Q: The target is probable cold shock protein A from Mycobacteriaceae.

Target sequence: MAQGTVKWFNGEKGFGFIAPDSGDQDLFVHYSEIQGSGFKSLEENQRVQFEVGQGPKGPQATQVSAV

Starting antibody Fv, with heavy (HC) and light (LC) chains each numbered sequentially: VH: EVQLLESGGGLVRPGGSLRLSCAASEFTFSSYSMVWVRQAPGKGLEWVSAILRSGSTTYYADSVKSRFTISRDNSKNTLYLQMNSLRAEDTAVYYCARSSDDGFMEFDLWGRGTLVTVSS VL: QSVLTQPPSVSAAPGQKVAVSCSGSSSNIEIGFVSWYQQLPGTAPKLLIYDNDKRPSGIPDRFSGSKSGTSATLGITGLQTGDEADYYCGTIDVSTASYVFGGGTRLTVL

A model of the two together, with the target as the first chain:
Amino acid sequence: MAQGTVKWFNGEKGFGFIAPDSGDQDLFVHYSEIQGSGFKSLEENQRVQFEVGQGPKGPQATQVSAV
Amino acid sequence: EVQLLESGGGLVRPGGSLRLSCAASEFTFSSYSMVWVRQAPGKGLEWVSAILRSGSTTYYADSVKSRFTISRDNSKNTLYLQMNSLRAEDTAVYYCARSSDDGFMEFDLWGRGTLVTVSS
Amino acid sequence: QSVLTQPPSVSAAPGQKVAVSCSGSSSNIEIGFVSWYQQLPGTAPKLLIYDNDKRPSGIPDRFSGSKSGTSATLGITGLQTGDEADYYCGTIDVSTASYVFGGGTRLTVL
């Protein structure tokens, strides 16, 4: 799994972006990829782990969870 | 009144630098993401850069990446754009704007703009 | 070429209605949330529609927005001469982590 930092996430709209520690381009994250129970959201500067996937919208972060 | 006021525009030669400022008044500046949007004479709007409320998260259009630096000083309610290695295609009116969401998806307050002219 | 495609101009008589289209893709309009901006001659842009179909306070309900698939539409009814302006759609593009505008549509009321 890769690690990175949440750049921003809009909880009402259900998406945002993660900056990978690798320095690669920021990755889109959809709320459906956030692991856990309850309201799925992320906070600016939150540390996360994830896998890199490809979707019809381009590269994205999947299987996202707190570190 | 709630407003944004840009300054620092002017005439500069290609390869030169300018620093734009945007003064915010009568709202909690530190609670909002801010953006720069430019408009070349007779052309449409082009988003340039965004900075989130803390100042640590920034985004740039590919056309300005590595040449422009967005920053903010929340204690002075001021947004900045440092523009280096300016090119003729950077000639535009530069607007600062406030985003009303947690990212930079909708710009609900705009300044009047400041003109940057890059010419020999 | 703009990432989002708008017609360059539209026109109609006072009291009539128009629609302004905005065509994009799965990485912007479809996933994102569309805003519309009005720019009156010689002025800064102003937010007209946000979140696809919502109006800020002070925007009359004769302005409306909608989104379907990769396209968005601004509707204006009861046209007034004061509506003559350039109109821009805008949204985030998730593939580039950037914001994109349409090329703008000039509305003429005659």

A: All structures and outcomes here are computed predictions, and none has been tested by experiment.

Q: What does LC V94I, in CDR-L3, do in the first round?

A: The predicted effect is neutral. Valine rests against the target's F17 and F28. Isoleucine, longer by one carbon, keeps both and also reaches target K57. The extra carbon seems to be tolerated here without being useful, and the starting design remains the incumbent.

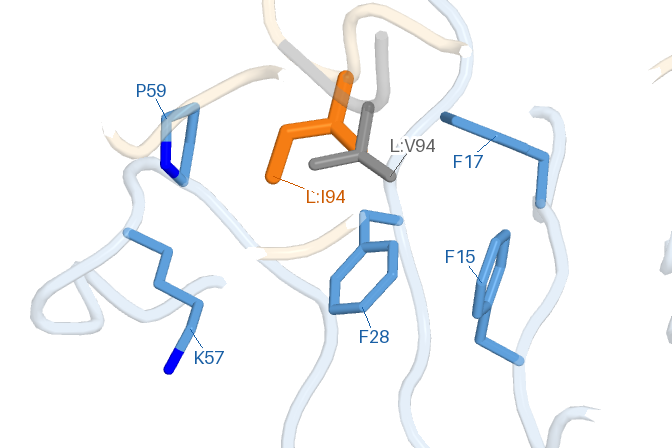
LC V94I near target F15, F17, F28, K57 and P59, with the old side chain in gray, the new one in orange and target residues in blue. Only one of the repeated predictions is pictured each time, with dashes for its possible hydrogen bonds; only those that persist from model to model count as bonds in the text.

Q: What about HC T57I, in CDR-H2?

A: Predicted binding stays about the same. Threonine touches target K7 and hydrogen-bonds to target E44. Isoleucine touches both but has no hydroxyl for the bond, and HC S54 loses its own hydrogen bond to E44. Either the nonpolar contact compensates or those bonds contribute little. The incumbent keeps threonine.

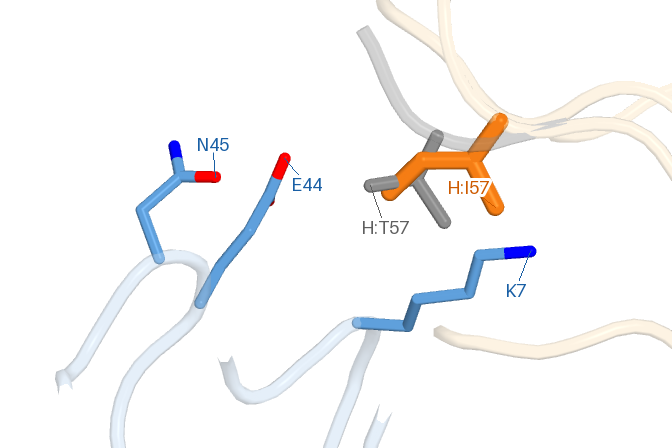
HC T57I beside target K7, E44 and N45.

Q: How does LC I31F, in CDR-L1, fare?

A: This design is expected to be a stronger binder. Isoleucine reaches only F28 and K57 of the target, whereas phenylalanine adds F15 and H30. LC V94 also gains contact with target F15 and K57. A broad, flat ring probably covers this group of aromatic side chains better than a branched aliphatic one can.

The gain comes despite losses in CDR-H3: HC D102 leaves target N10, HC F104 eases away from target W8, and HC E106 gives up its salt bridge to target K13. The design with LC F31 becomes the incumbent.

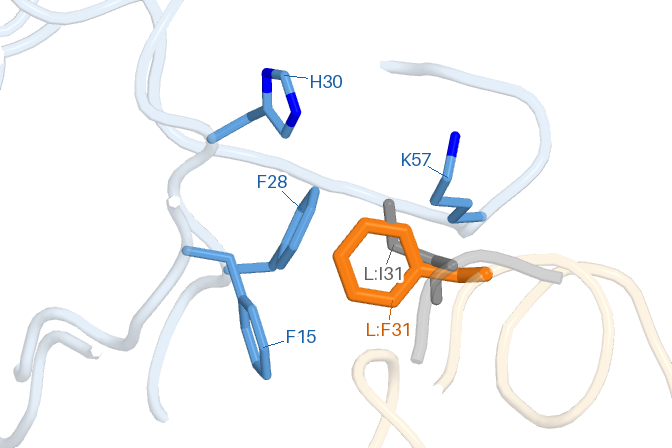
LC I31F with target F15, F28, H30 and K57.

Q: And LC V94I, now with LC F31 present?

A: The predicted effect is negative. Valine in the incumbent touches target F15, F17, F28 and K57, and isoleucine keeps all but F15. HC F104 regains target W8, but the light chain loosens. LC S26 loses a hydrogen bond to the backbone of target P56, LC S27 leaves target K57, and LC I92 leaves target F17.

Since this mutation is neutral in the starting design, the likely difference is LC F31, which shares the same patch and may leave less room for an extra carbon. Valine stays.

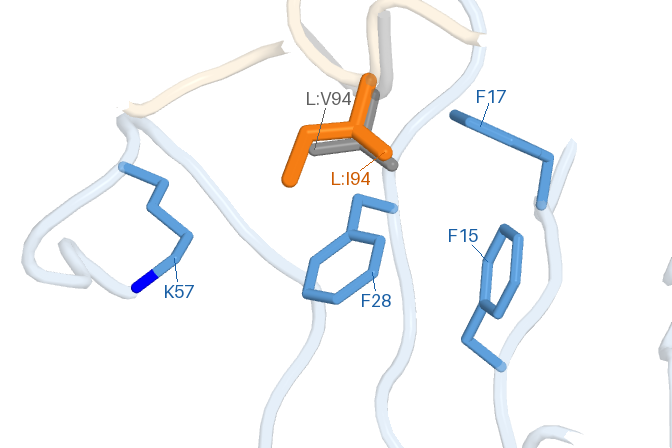
LC V94I in the LC F31 design, with target F15, F17, F28 and K57.

Q: What happens with HC D102P, in CDR-H3?

A: A weaker binder is expected. The backbone of the aspartate hydrogen-bonds to target W8. With proline that bond is gone, and only a glancing contact with target N10 is left. Proline restricts backbone angles and has no amide hydrogen, so it may keep the loop from lying well against the target. The mutation is dropped.

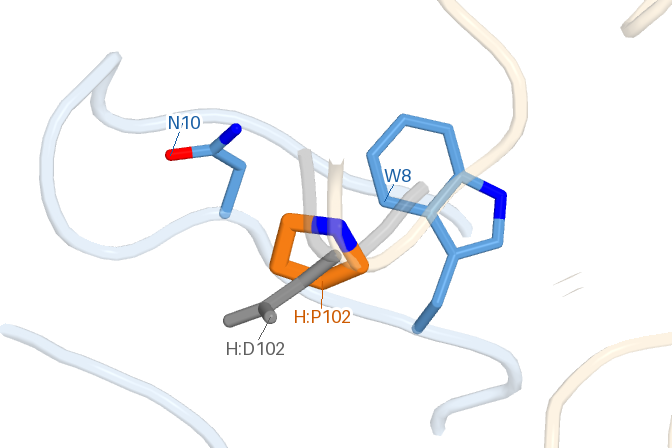
HC D102P near target W8 and N10.

Q: What is the outcome of LC S95Y, in CDR-L3?

A: It has a negative predicted effect. Serine bonds to target Q25 through its own backbone, so tyrosine can keep that hydrogen bond while adding contact with target P59. Elsewhere, though, LC S26 loses its bond to the backbone of target P56, LC S27 loses target K57, and LC I92 loses target F15. Accommodating the large ring may shift the light chain at a cost greater than the new contact repays. Serine is retained.

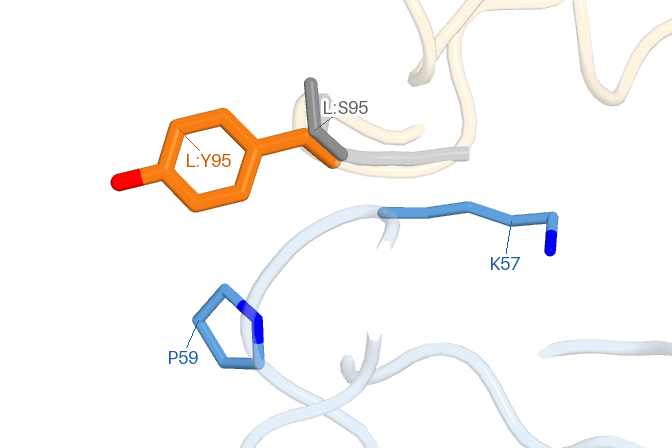
LC S95Y with target K57 and P59.

Q: Does HC S99A, at the start of CDR-H3, change anything?

A: The design is expected to bind about as well as the incumbent. Neither serine nor alanine has a lasting contact with the target, which probably explains why the hydroxyl is dispensable. HC D102 picks up contact with target N10, without an evident benefit. The incumbent is unchanged.

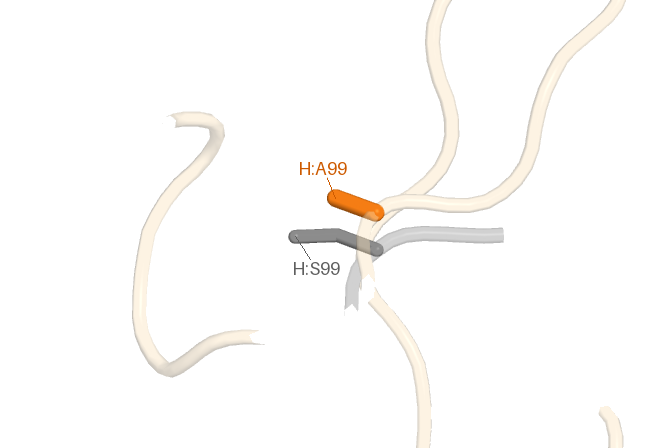
HC S99A, with no target residue near enough to be drawn.

Q: What does LC V94T do?

A: The result is expected to be a weaker binder. Threonine has nearly the shape of valine, with a hydroxyl in place of one methyl group. It keeps target F17 and F28 but loses F15 and K57. LC I92 also loses target F15, while HC F104 regains target W8. With size almost unchanged, polarity is the likely problem, since aromatic rings offer a hydroxyl little in return for the water it sheds. The incumbent keeps valine.

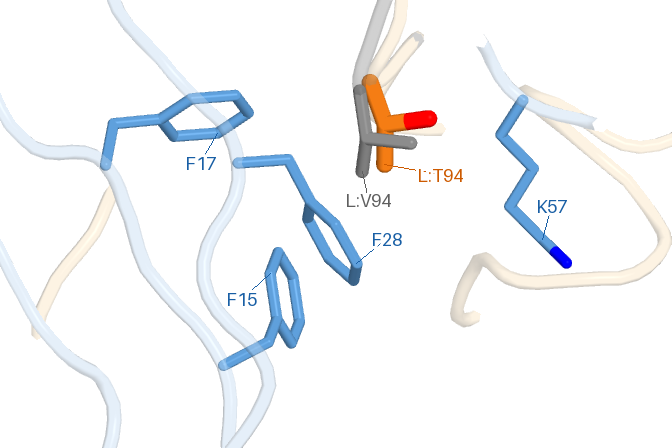
LC V94T among target F15, F17, F28 and K57.

Q: How does LC F31E turn out?

A: Its predicted effect is negative. Glutamate still touches target F28 and K57 and forms a salt bridge with that lysine. It gives up the ring's contacts with target F15 and H30, and LC V94 loses target K57. A charge pair near solvent is often worth little, and this one apparently cannot replace the aromatic coverage. Isoleucine also misses F15 and H30, and it too does less well than phenylalanine, which stays.

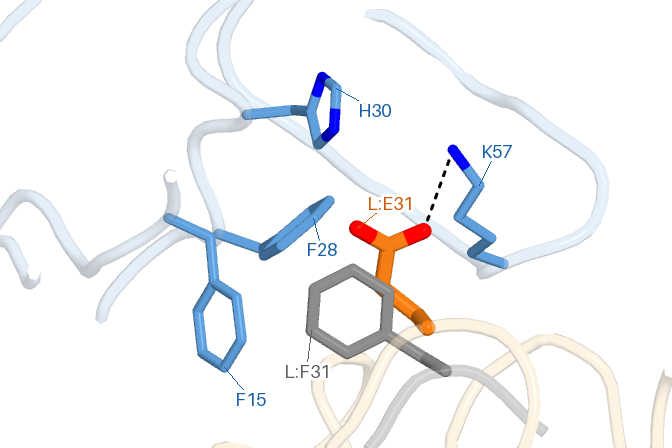
LC F31E with target F15, F28, H30 and K57.

Q: What about LC V94F?

A: This is expected to be a much weaker binder. Phenylalanine touches the same target residues as valine: F15, F17, F28 and K57. The changes appear in its neighbours. LC F31 loses target F15 and F28 and meets target P56 instead, and LC S27 loses target K57. The two binder rings seem to compete for one surface, with the new one pushing LC F31 aside. The mutation is not kept.

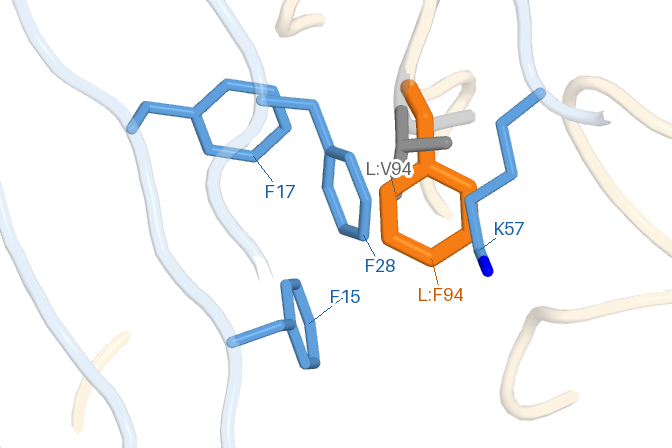
LC V94F with target F15, F17, F28 and K57.

Q: And LC F33D, in CDR-L1?

A: The predicted effect on binding is negative. Phenylalanine lies against target K13 and F15. Aspartate exchanges those contacts for a salt bridge to K13, a lysine that already pairs with LC D51. A second acid probably adds little, while the ring can cover both F15 and the nonpolar stretch of the lysine side chain. LC F33 remains.

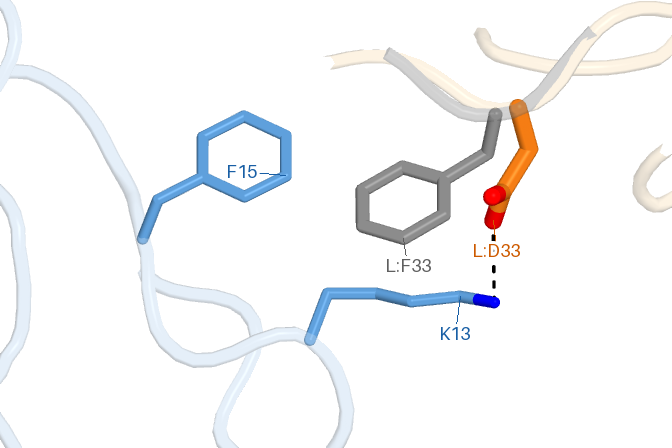
LC F33D beside target K13 and F15.

Q: What comes of HC F104G, in CDR-H3?

A: No real change in binding is predicted. In the incumbent this phenylalanine only grazes target W8, and glycine makes no persistent contact. The ring appears to contribute little to the interface, but removing it brings no gain either, so it stays.

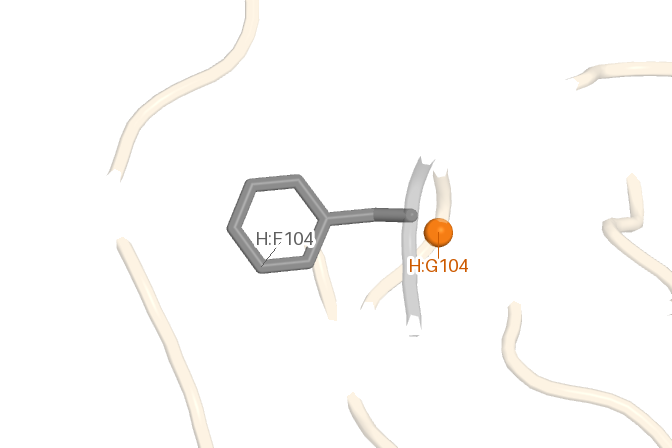
HC F104G, with no target residue within drawing range.

Q: How does LC A97P, in CDR-L3, fare?

A: The predicted effect is positive. Alanine touches only target F17, and proline keeps that contact while extending to target D26. Elsewhere, HC D102 gains target N10 and LC V94 loses target F15. Proline's compact ring supplies more nonpolar surface and may also steady the loop in a suitable shape, though the contacts cannot separate these explanations. The new incumbent carries both LC F31 and LC P97.

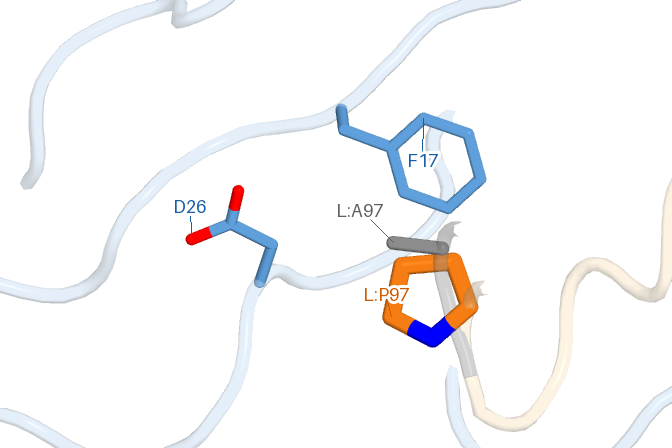
LC A97P with target F17 and D26.

Q: What does HC D102P do in this incumbent?

A: It is expected to make a much weaker binder. Aspartate now sits against target N10, whereas proline only brushes N10 and W8. LC S26 also loses contact with target P56. These changes hardly explain so large a drop. Proline is unfavorable here in both backgrounds, which suggests that the loop needs a backbone shape it cannot provide. Aspartate is kept.

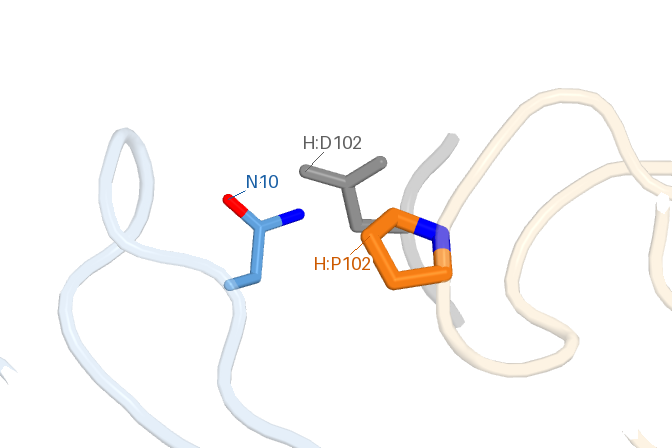
HC D102P in the LC P97 design, near target N10.

Q: What about LC P56E, in CDR-L2?

A: The predicted effect is neutral. Neither the binder's proline nor the glutamate replacing it stays in contact with the target, so the added charge presumably has no partner there. The incumbent stands.

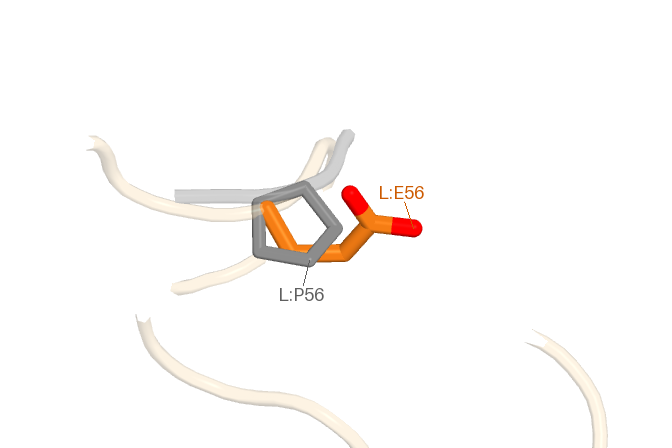
LC P56E, with no target residue close enough to be shown.

Q: And LC V94F, with LC P97 in place?

A: A much weaker binder is expected. Valine touches target F17, F28 and K57, and phenylalanine adds F15. HC S56 also gains a hydrogen bond to target E44. Yet LC F31 again leaves target F15 and F28 for target P56. The repeated pattern supports the idea of crowding, in which one residue gains contact by displacing a more useful neighbour. Valine stays.

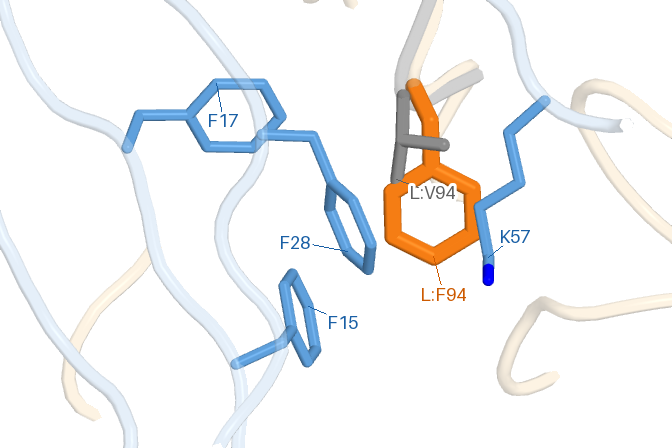
LC V94F in the LC P97 design, with target F15, F17, F28 and K57.

Q: Which design is best overall?

A: It is the incumbent with LC I31F and LC A97P and an unchanged heavy chain. It is expected to be a much stronger binder than the starting design, and its modelled interface is moderately confident.

Final sequence: VH: EVQLLESGGGLVRPGGSLRLSCAASEFTFSSYSMVWVRQAPGKGLEWVSAILRSGSTTYYADSVKSRFTISRDNSKNTLYLQMNSLRAEDTAVYYCARSSDDGFMEFDLWGRGTLVTVSS VL: QSVLTQPPSVSAAPGQKVAVSCSGSSSNIEFGFVSWYQQLPGTAPKLLIYDNDKRPSGIPDRFSGSKSGTSATLGITGLQTGDEADYYCGTIDVSTPSYVFGGGTRLTVL

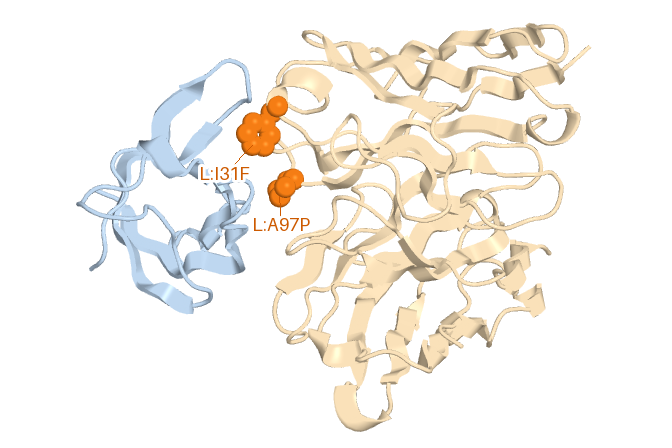
The whole final complex, with the target in pale blue, the binder in pale orange and the side chains that differ from the start as orange spheres.

Q: What does this target want from a binder?

A: The predictions favor well-fitted nonpolar coverage of the aromatic surface formed by the target's strand residues W8, F15, F17 and F28. The light chain supplies much of it. It does best with an aromatic ring at LC 31 over target F15, F28 and K57, and another at LC 33 against target K13 and F15. A small nonpolar valine suits LC 94, and proline suits LC 97 beside target F17 and D26. LC I92 spans target W8, F15 and F17, while HC L52 and Y59 meet W8 and HC M105 meets K13 and F15, though these four are never varied.

Polar contacts surround that core. LC D51 pairs with target K13, HC Y59 hydrogen-bonds to target W8 and D26, LC S26 bonds to the backbone of target P56, and the backbone of LC S95 bonds to target Q25.

The predictions disfavor trading either CDR-L1 ring for a salt bridge, making LC 94 polar or larger beside LC F31, putting a bulky tyrosine at LC 95, and placing proline at HC 102. The mutations tried at HC 57, 99 and 104 and LC 56 make little difference. Above all, they favor side chains that add contact while leaving the neighbouring rings seated on the target's aromatic surface.